Designing a minibinder against Microvirgula chorismate lyase

The site on this chorismate lyase from Microvirgula posed a mixed chemical problem. Nonpolar side chains lay beside exposed backbone and a charged arginine, so a binder had to cover greasy surface while supplying partners for any polar groups it took away from water.

The target sequence was: MTSLPDWQSAVPADCAYPDWLSEQGSLTARLLATGHAFAVELQALEATVPRADEAACLGIASDSVVLMRQVRLTLDGVAVIAARSLSADDGWRAVLDRGGRSLGYSLFGDDNDILRGPLEYATLSAGQALHPGDGPSLFARRSSFVRHGGRLLVQEVFLPALTGFLP

The 84-residue starting binder was: QRPLSPAELLERQLEHLRRLASDPSASAEAIRNLIDSIIDLAEEAAADSAERNDDGSTTYTFDSEDFRLRAILGADGELDYYID

The two are predicted to dock like this:
């Protein structure tokens, strides 16, 4: 049985990059601003059944089917963020169905119809949901976006290699 | 550290593509992913680099003094590109 992340409203005190983890604007824009080669690697785009914490956040039944998009955000070809995005909403599915496209500008552009929920944070141990496998504890965040009543959940795991690209 | 403009960010990513495309060890996947990122950035910046074609595809053109990228994104999502 895979344990679920323990989501909290405060940035973990032991995070060495709290300004990155708590970025209220576009994380894509922050990654581009490093000056390194930024790219998105599509890992999966598929229908799935959400975890219980994901379903609760989306406000849907736990046996609902969602479109799930899994990507890695890379700097100089090195994965620094793993992102899992989910929606049951047809409007958001069209956004997710862009393959390796970044979601950043779509979520933070001029569209006044998007309501953004607060960021929540977790420290993931190996074996917990969202953790990529073995290795050290990792920081993750999530937020939801609502447009025309449809909800998108975005979850981002900050990978160890990111620290090598920070100033 | 002042924020880079969208045009400055695009210029940096195009320079990365120029270097990657010149690297004989670069994978086709790495090049494609970087081109996709450049297209996204150009669209987010509202850059005047895109032209919709009659068959539903879109051509993105990025010119500089010593580098040209032409990317053609089909209506079906297939990407063809030319770098010179």
């Amino acid at each position: 049985m895979t344990s679920l992340p323990d989501w909290q409203s405060a940035v973990p005190a032991d995070c060495a990059y709290p300004d990155w983890l708590s970025e209220q604007g576009s994380l894509t824009a922050r990654l581009l601003a490093t000056g390194h080669a930024f790219a998105v690697e599509l890992q999966a785009l598929e229908a799935t059944v959400p975890r219980a914490d994901e379903a609760a956040c989306l406000g849907i039944a736990s046996d609902s089917v969602v479109l799930m998009r899994q990507v890695r955000l890379t700097l100089d070809g090195v994965a620094v963020i793993a992102a899992r995005s989910l929606s049951a909403d047809d409007g958001w599915r069209a956004v997710l169905d862009r393959g390796g496209r970044s979601l950043g500008y779509s979520l933070f552009g001029d569209d006044n119809d998007i309501l953004r929920g607060p960021l929540e944070y977790a420290t993931l141990s190996a074996g917990q949901a969202l953790h990529p496998g073995d290795g050290p504890s990792l920081f993750a965040r999530r937020s939801s976006f609502v447009r025309h009543g449809g909800r998108l959940l975005v979850q981002e795991v900050f990978l160890p290699a990111l620290t090598g690209f920070l100033p | 550290q002042r924020p880079l403009s969208p045009a400055e960010l695009l210029e940096r990513q195009l320079e990365h593509l120029r270097r990657l495309a010149s690297d004989p060890s670069a994978s086709a996947e790495a090049i494609r992913n970087l081109i996709d990122s450049i297209i996204d950035l150009a669209e987010e910046a509202a850059a005047d680099s895109a032209e919709r074609n009659d068959d539903g595809s879109t051509t993105y053109t990025f010119d500089s003094e010593d580098f040209r990228l032409r990317a053609i994104l089909g209506a079906d999502g297939e990407l063809d590109y030319y770098i010179d």

All structures and outcomes came from computing and comparing modelled complexes, and none was measured.

In the starting model, the binder's first helix placed Leu9, Gln13 and His16 along the target stretch from Leu32 to Phe38. Its second helix set Ser37 against target Phe38, Leu41 against target Leu32, Asp40 against target Arg101 and Ser102, and Glu44 against target Tyr105. A script chose the changes, making each candidate from the running best, initially the starting binder.

The first candidate had leucine in place of Gln13 and glutamine in place of Glu43, and what this produced was much weaker predicted binding. Gln13 had rested on target Leu32 and Ala37 while hydrogen bonding to the backbone of target His36 and Phe38. A leucine side chain cannot make such bonds, a plausible cause, since Glu43 had no consistent contact. The candidate could not be placed reliably on the target.

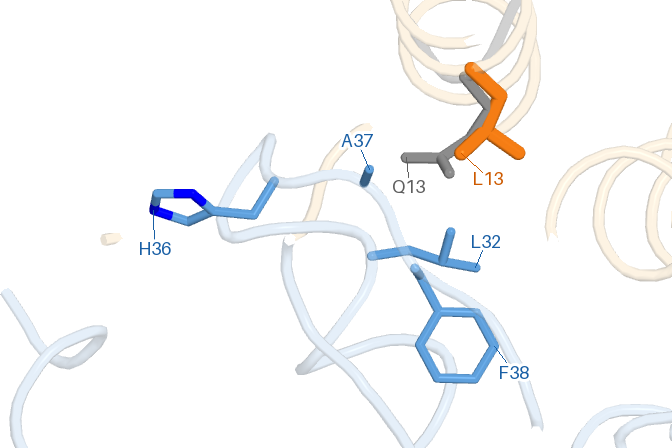
Leucine in place of Gln13, overlaid on the earlier pose near target Leu32, His36, Ala37 and Phe38, with the old side chain gray, the new one orange and target residues blue. Each close-up shows one of several predicted models, with close polar atoms joined by dashes; some don't hold up in repeat predictions, and the text doesn't count them.

Grafting on glutamine in place of His16 and methionine in place of Asn33 greatly loosened the predicted grip. His16 had lain against target His36 and Ala37 and hydrogen bonded to the backbone of target Gly35 and Ala37, whereas Asn33, in the second helix, only grazed the target. Glutamine can hydrogen bond but may have lacked the ring's fit. No dependable pose emerged to check that.

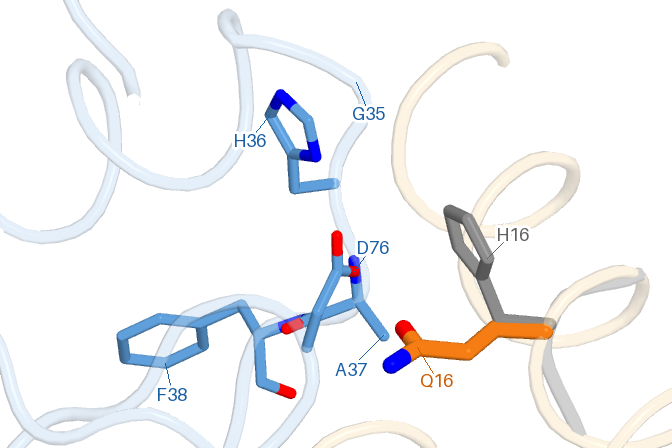
Glutamine in place of His16, overlaid on the earlier pose beside target Gly35, His36 and Ala37.

With leucine in place of Arg12 and tyrosine in place of Leu34, predicted binding went down sharply. Both positions had only skimmed the target, and now Leu12 settled on target Gly35 and Tyr34 on target Ala37, with extra packing elsewhere. However, binder Ser37 and Asp40 lost their hydrogen bonds to the backbone of target Phe38 and Ser102. The new packing apparently came at the expense of the second helix's seating.

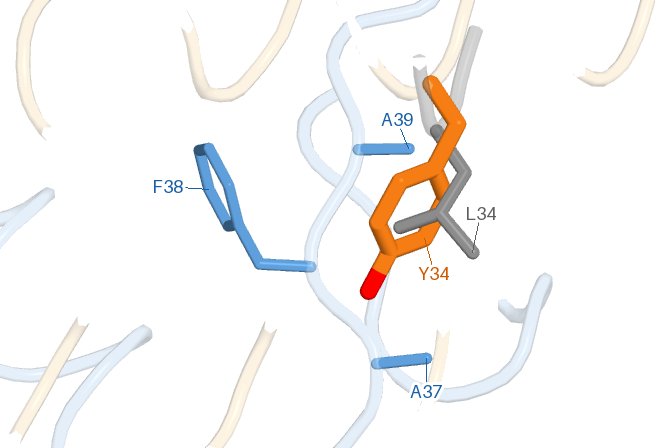
Tyrosine in place of Leu34, near target Ala37, Phe38 and Ala39.

Phenylalanine in place of Ser37, with glutamine in place of Glu43, was predicted to bind far worse than the running best. The small serine had nestled against target Phe38 and hydrogen bonded to its backbone. A bulky ring with no hydroxyl probably suited neither role, though the model found no trustworthy arrangement.

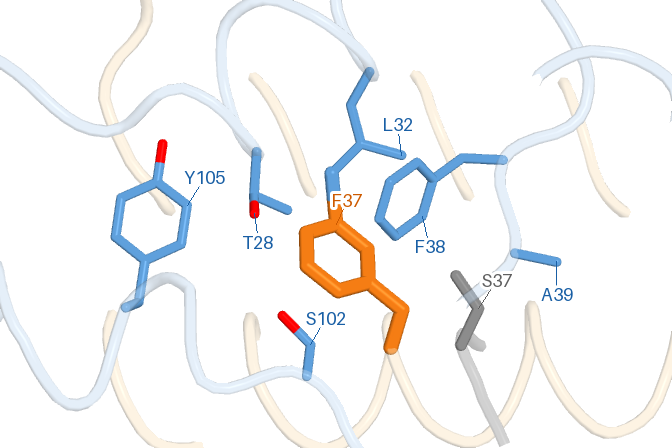
Phenylalanine in place of Ser37, near target Leu32, Phe38 and Tyr105.

Once serine in place of His16 and tyrosine in place of Glu43 were introduced, predicted affinity fell steeply. The binder's position became uncertain. Serine was presumably too short to reproduce the histidine's packing and backbone bonds along the target loop, but the tyrosine may have contributed.

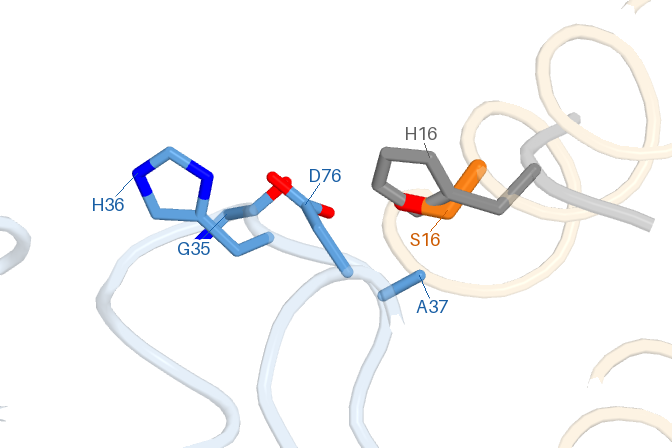
Serine in place of His16, beside target Gly35, His36 and Ala37.

Alanine in place of Leu34 and leucine in place of Glu44 produced much weaker predicted binding. Glu44 had lain against target Tyr105, while Leu34 only brushed the target around Phe38. Shrinking that leucine might have undermined the binder's own packing, but without a credible pose the changes could not be disentangled.

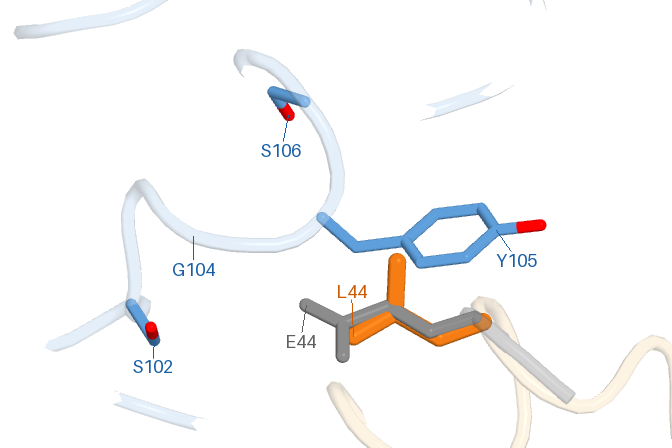
Leucine in place of Glu44, overlaid on the earlier pose near target Ser102 and Tyr105.

Adding glycine in place of Leu34 and glutamate in place of Asp40 greatly loosened the modelled grip. Asp40 had formed a salt bridge with target Arg101 and a hydrogen bond to the backbone of target Ser102. Glutamate keeps the charge but reaches farther, and glycine tends to destabilize helices. Either could explain why the complex had no well-defined arrangement.

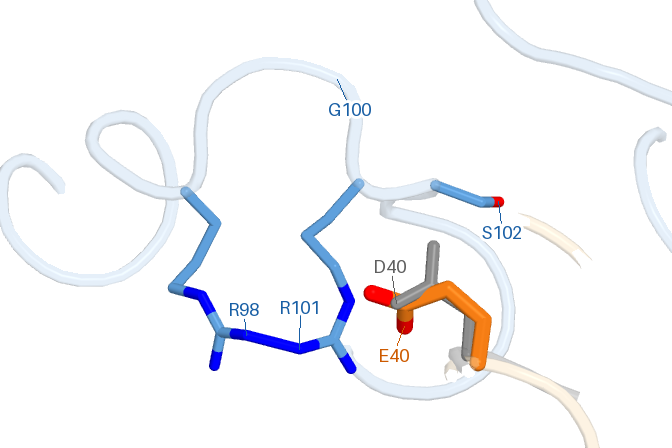
Glutamate in place of Asp40, overlaid on the earlier pose near target Arg101 and Ser102.

With methionine in place of Leu9 and tryptophan in place of His16, predicted binding went down. Met9 kept the contact with target Leu32 and extended to target Ala33, which binder Leu4 now also touched. Trp16 preserved the histidine's packing and its bond to target Gly35 but lost the bond to target Ala37. That may have mattered, since tryptophan has one ring nitrogen where histidine has two.

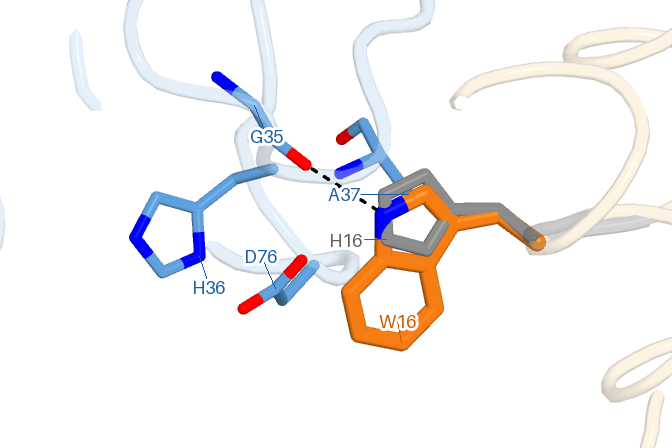
Tryptophan in place of His16, beside target Gly35, His36 and Ala37.

Proline in place of Arg12, with glutamine in place of Glu43, was expected to bind far worse than the running best. Pro12 grazed target Gly35 as the arginine had, Gln43 brushed target Arg101 and Tyr105, and binder Leu9 reached target Ala33. These contacts did not explain the loss, although proline may have strained the first helix.

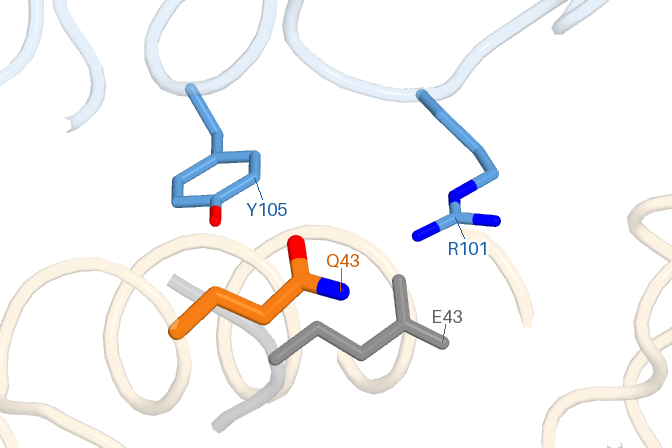
Glutamine in place of Glu43, near target Arg101 and Tyr105.

When methionine in place of Leu9 and phenylalanine in place of Ser64 were introduced, predicted affinity fell. Met9 again covered target Leu32 and Ala33, and binder Leu4 again met that alanine. Position 64, in the binder's second strand, made no lasting target contact with either side chain, so the contacts left the decline unexplained.

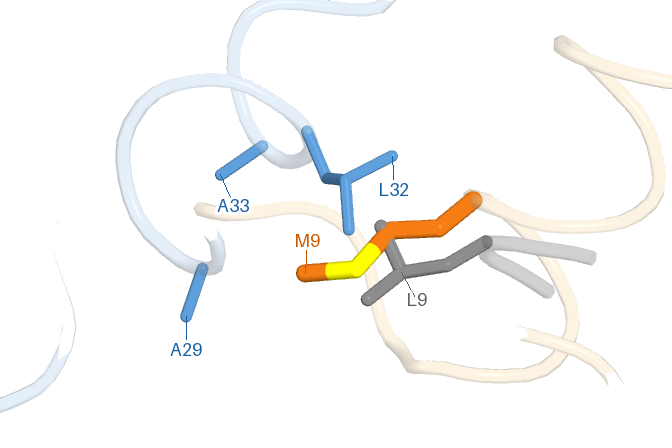
Methionine in place of Leu9, near target Ala29, Leu32 and Ala33.

What asparagine in place of Glu43 and glutamine in place of Glu44 produced was weaker predicted binding. Both amides lay against target Tyr105, previously touched by Glu44, and binder Leu73 gained contact with target Arg101. Removing negative charge near that arginine may have cost more than the packing returned.

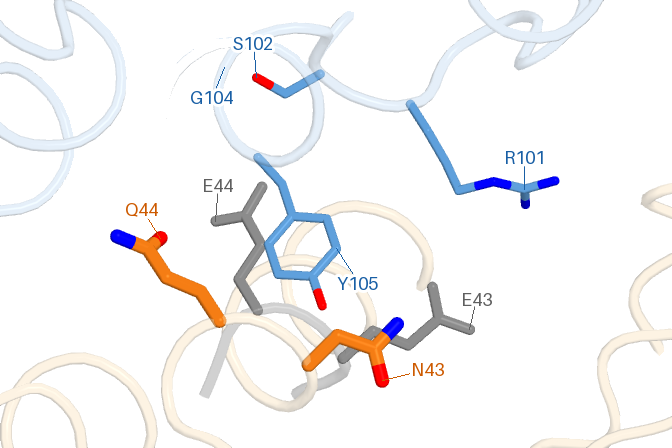
Asparagine in place of Glu43 and glutamine in place of Glu44, near target Arg101 and Tyr105.

Grafting on tyrosine in place of His16 and asparagine in place of Glu44 loosened the predicted grip drastically. Asn44 stayed on target Tyr105. Tyr16 still touched target Ala37 but exchanged the histidine's bonds for one to the backbone of target Asp76, in another loop. Binder Gln13 gained packing on target Phe38 yet lost its contact with target Leu32 and its bond to target His36, suggesting that the longer ring had disturbed the first helix's fit.

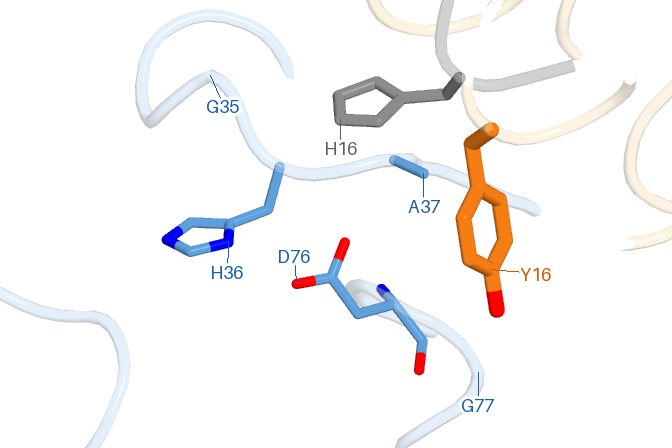
Tyrosine in place of His16, near target Gly35, Ala37 and Asp76.

With methionine in place of Leu9 and leucine in place of Asp36, predicted binding went up, and both changes were carried into a new running best. Met9 and Leu4 reached target Ala33, as they had in candidates that fared worse, so that packing alone could not account for the gain. Asp36, in the second helix, had made no regular target contact, and Leu36 only brushed target Arg101. Leucine favors helices more than aspartate does and may have steadied this one, but it was never tested alone.

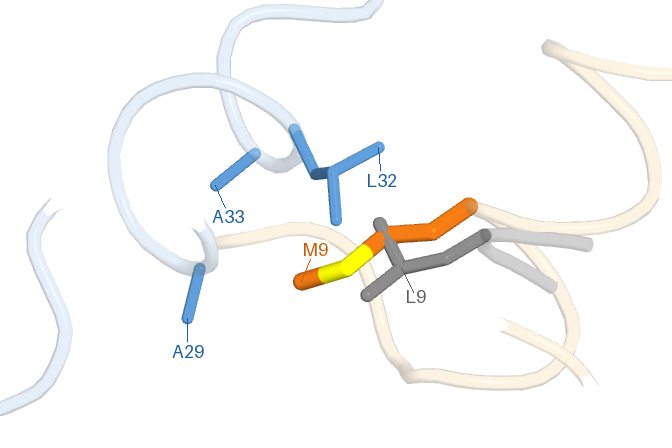
Methionine in place of Leu9, beside target Ala29, Leu32 and Ala33.

Valine in place of Met9, with tyrosine in place of Glu43, was predicted to bind worse than this running best. The shorter valine kept target Leu32 but no longer reached target Ala33. Glu43 had by now formed a salt bridge with target Arg101, which tyrosine traded for packing on target Tyr105. Either loss could have mattered.

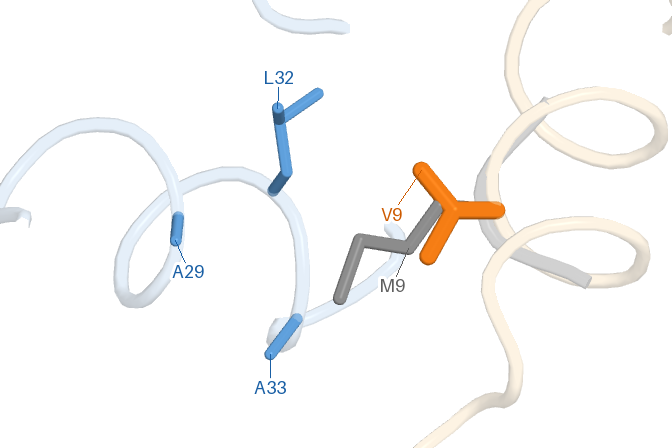
Valine in place of Met9, near target Ala29, Leu32 and Ala33.

With leucine in place of Asn33 and asparagine in place of Leu73, predicted affinity fell a long way. Leu33 pressed on target Glu41, which the asparagine had only grazed, putting a nonpolar group beside a charge. In the binder's third strand, Leu73 had rested against target Arg101, but Asn73 scarcely reached it. Both plausibly made poorer chemical matches.

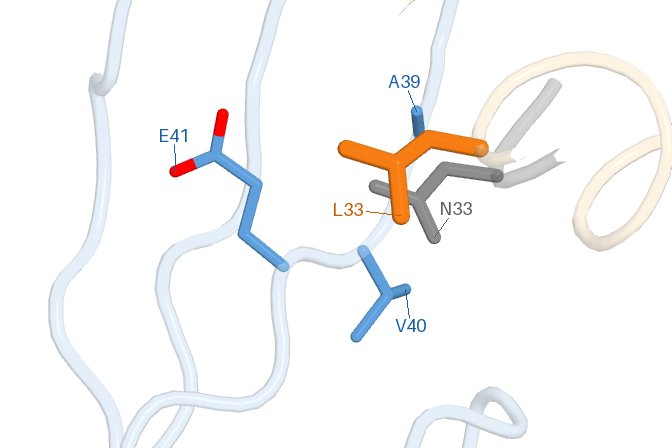
Leucine in place of Asn33, near target Ala39, Val40 and Glu41.

Proline in place of Leu4 and leucine in place of Phe62 produced tighter predicted binding, and both were kept. Pro4, in the binder's opening loop, retained the contact with target Ala33, while binder Met9 lost its own. Position 62, in the second strand, stayed clear of the interface. The contacts did not explain the gain, though proline might have stiffened the loop.

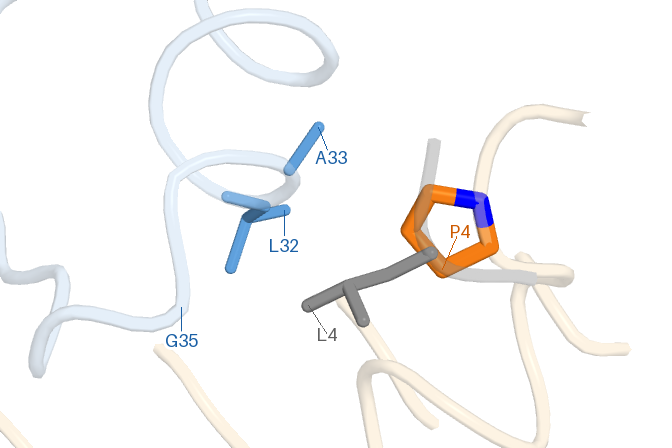
Proline in place of Leu4, near target Leu32, Ala33 and Gly35.

That candidate was the overall best, carrying Pro4, Met9, Leu36 and Leu62. It had a confidently modelled interface and was predicted to bind better than the starting design.

Its sequence was: QRPPSPAEMLERQLEHLRRLASDPSASAEAIRNLILSIIDLAEEAAADSAERNDDGSTTYTLDSEDFRLRAILGADGELDYYID

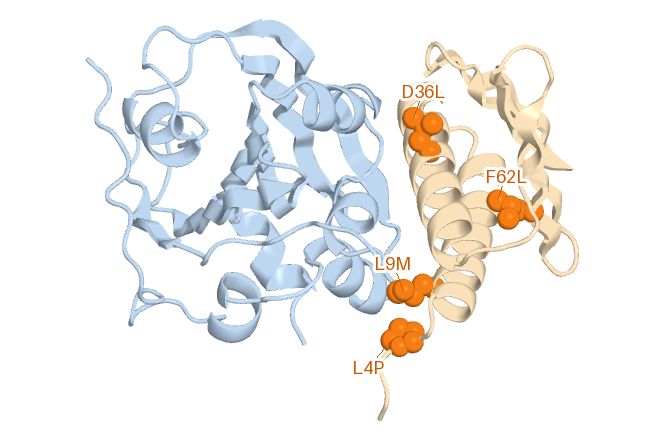
The final complex, with the target pale blue, the binder pale orange and side chains differing from the start as orange spheres.

Although paired changes left individual roles uncertain, the predictions favored a binder that satisfied the target's exposed backbone with closely fitting polar side chains. That meant Gln13 and His16 along target Gly35 to Phe38, a small Ser37 against target Phe38, and Asp40 at target Arg101 and Ser102. They also favored keeping Glu43 paired with target Arg101 and Glu44 against target Tyr105. Nonpolar cover came from Met9 and Leu41 on target Leu32 and from Pro4 on target Ala33. Changes to avoid, on these predictions, included replacing His16 or Leu34, adding bulk at binder position 37, putting proline within the first helix, and trading backbone hydrogen bonds or charge pairing for extra packing.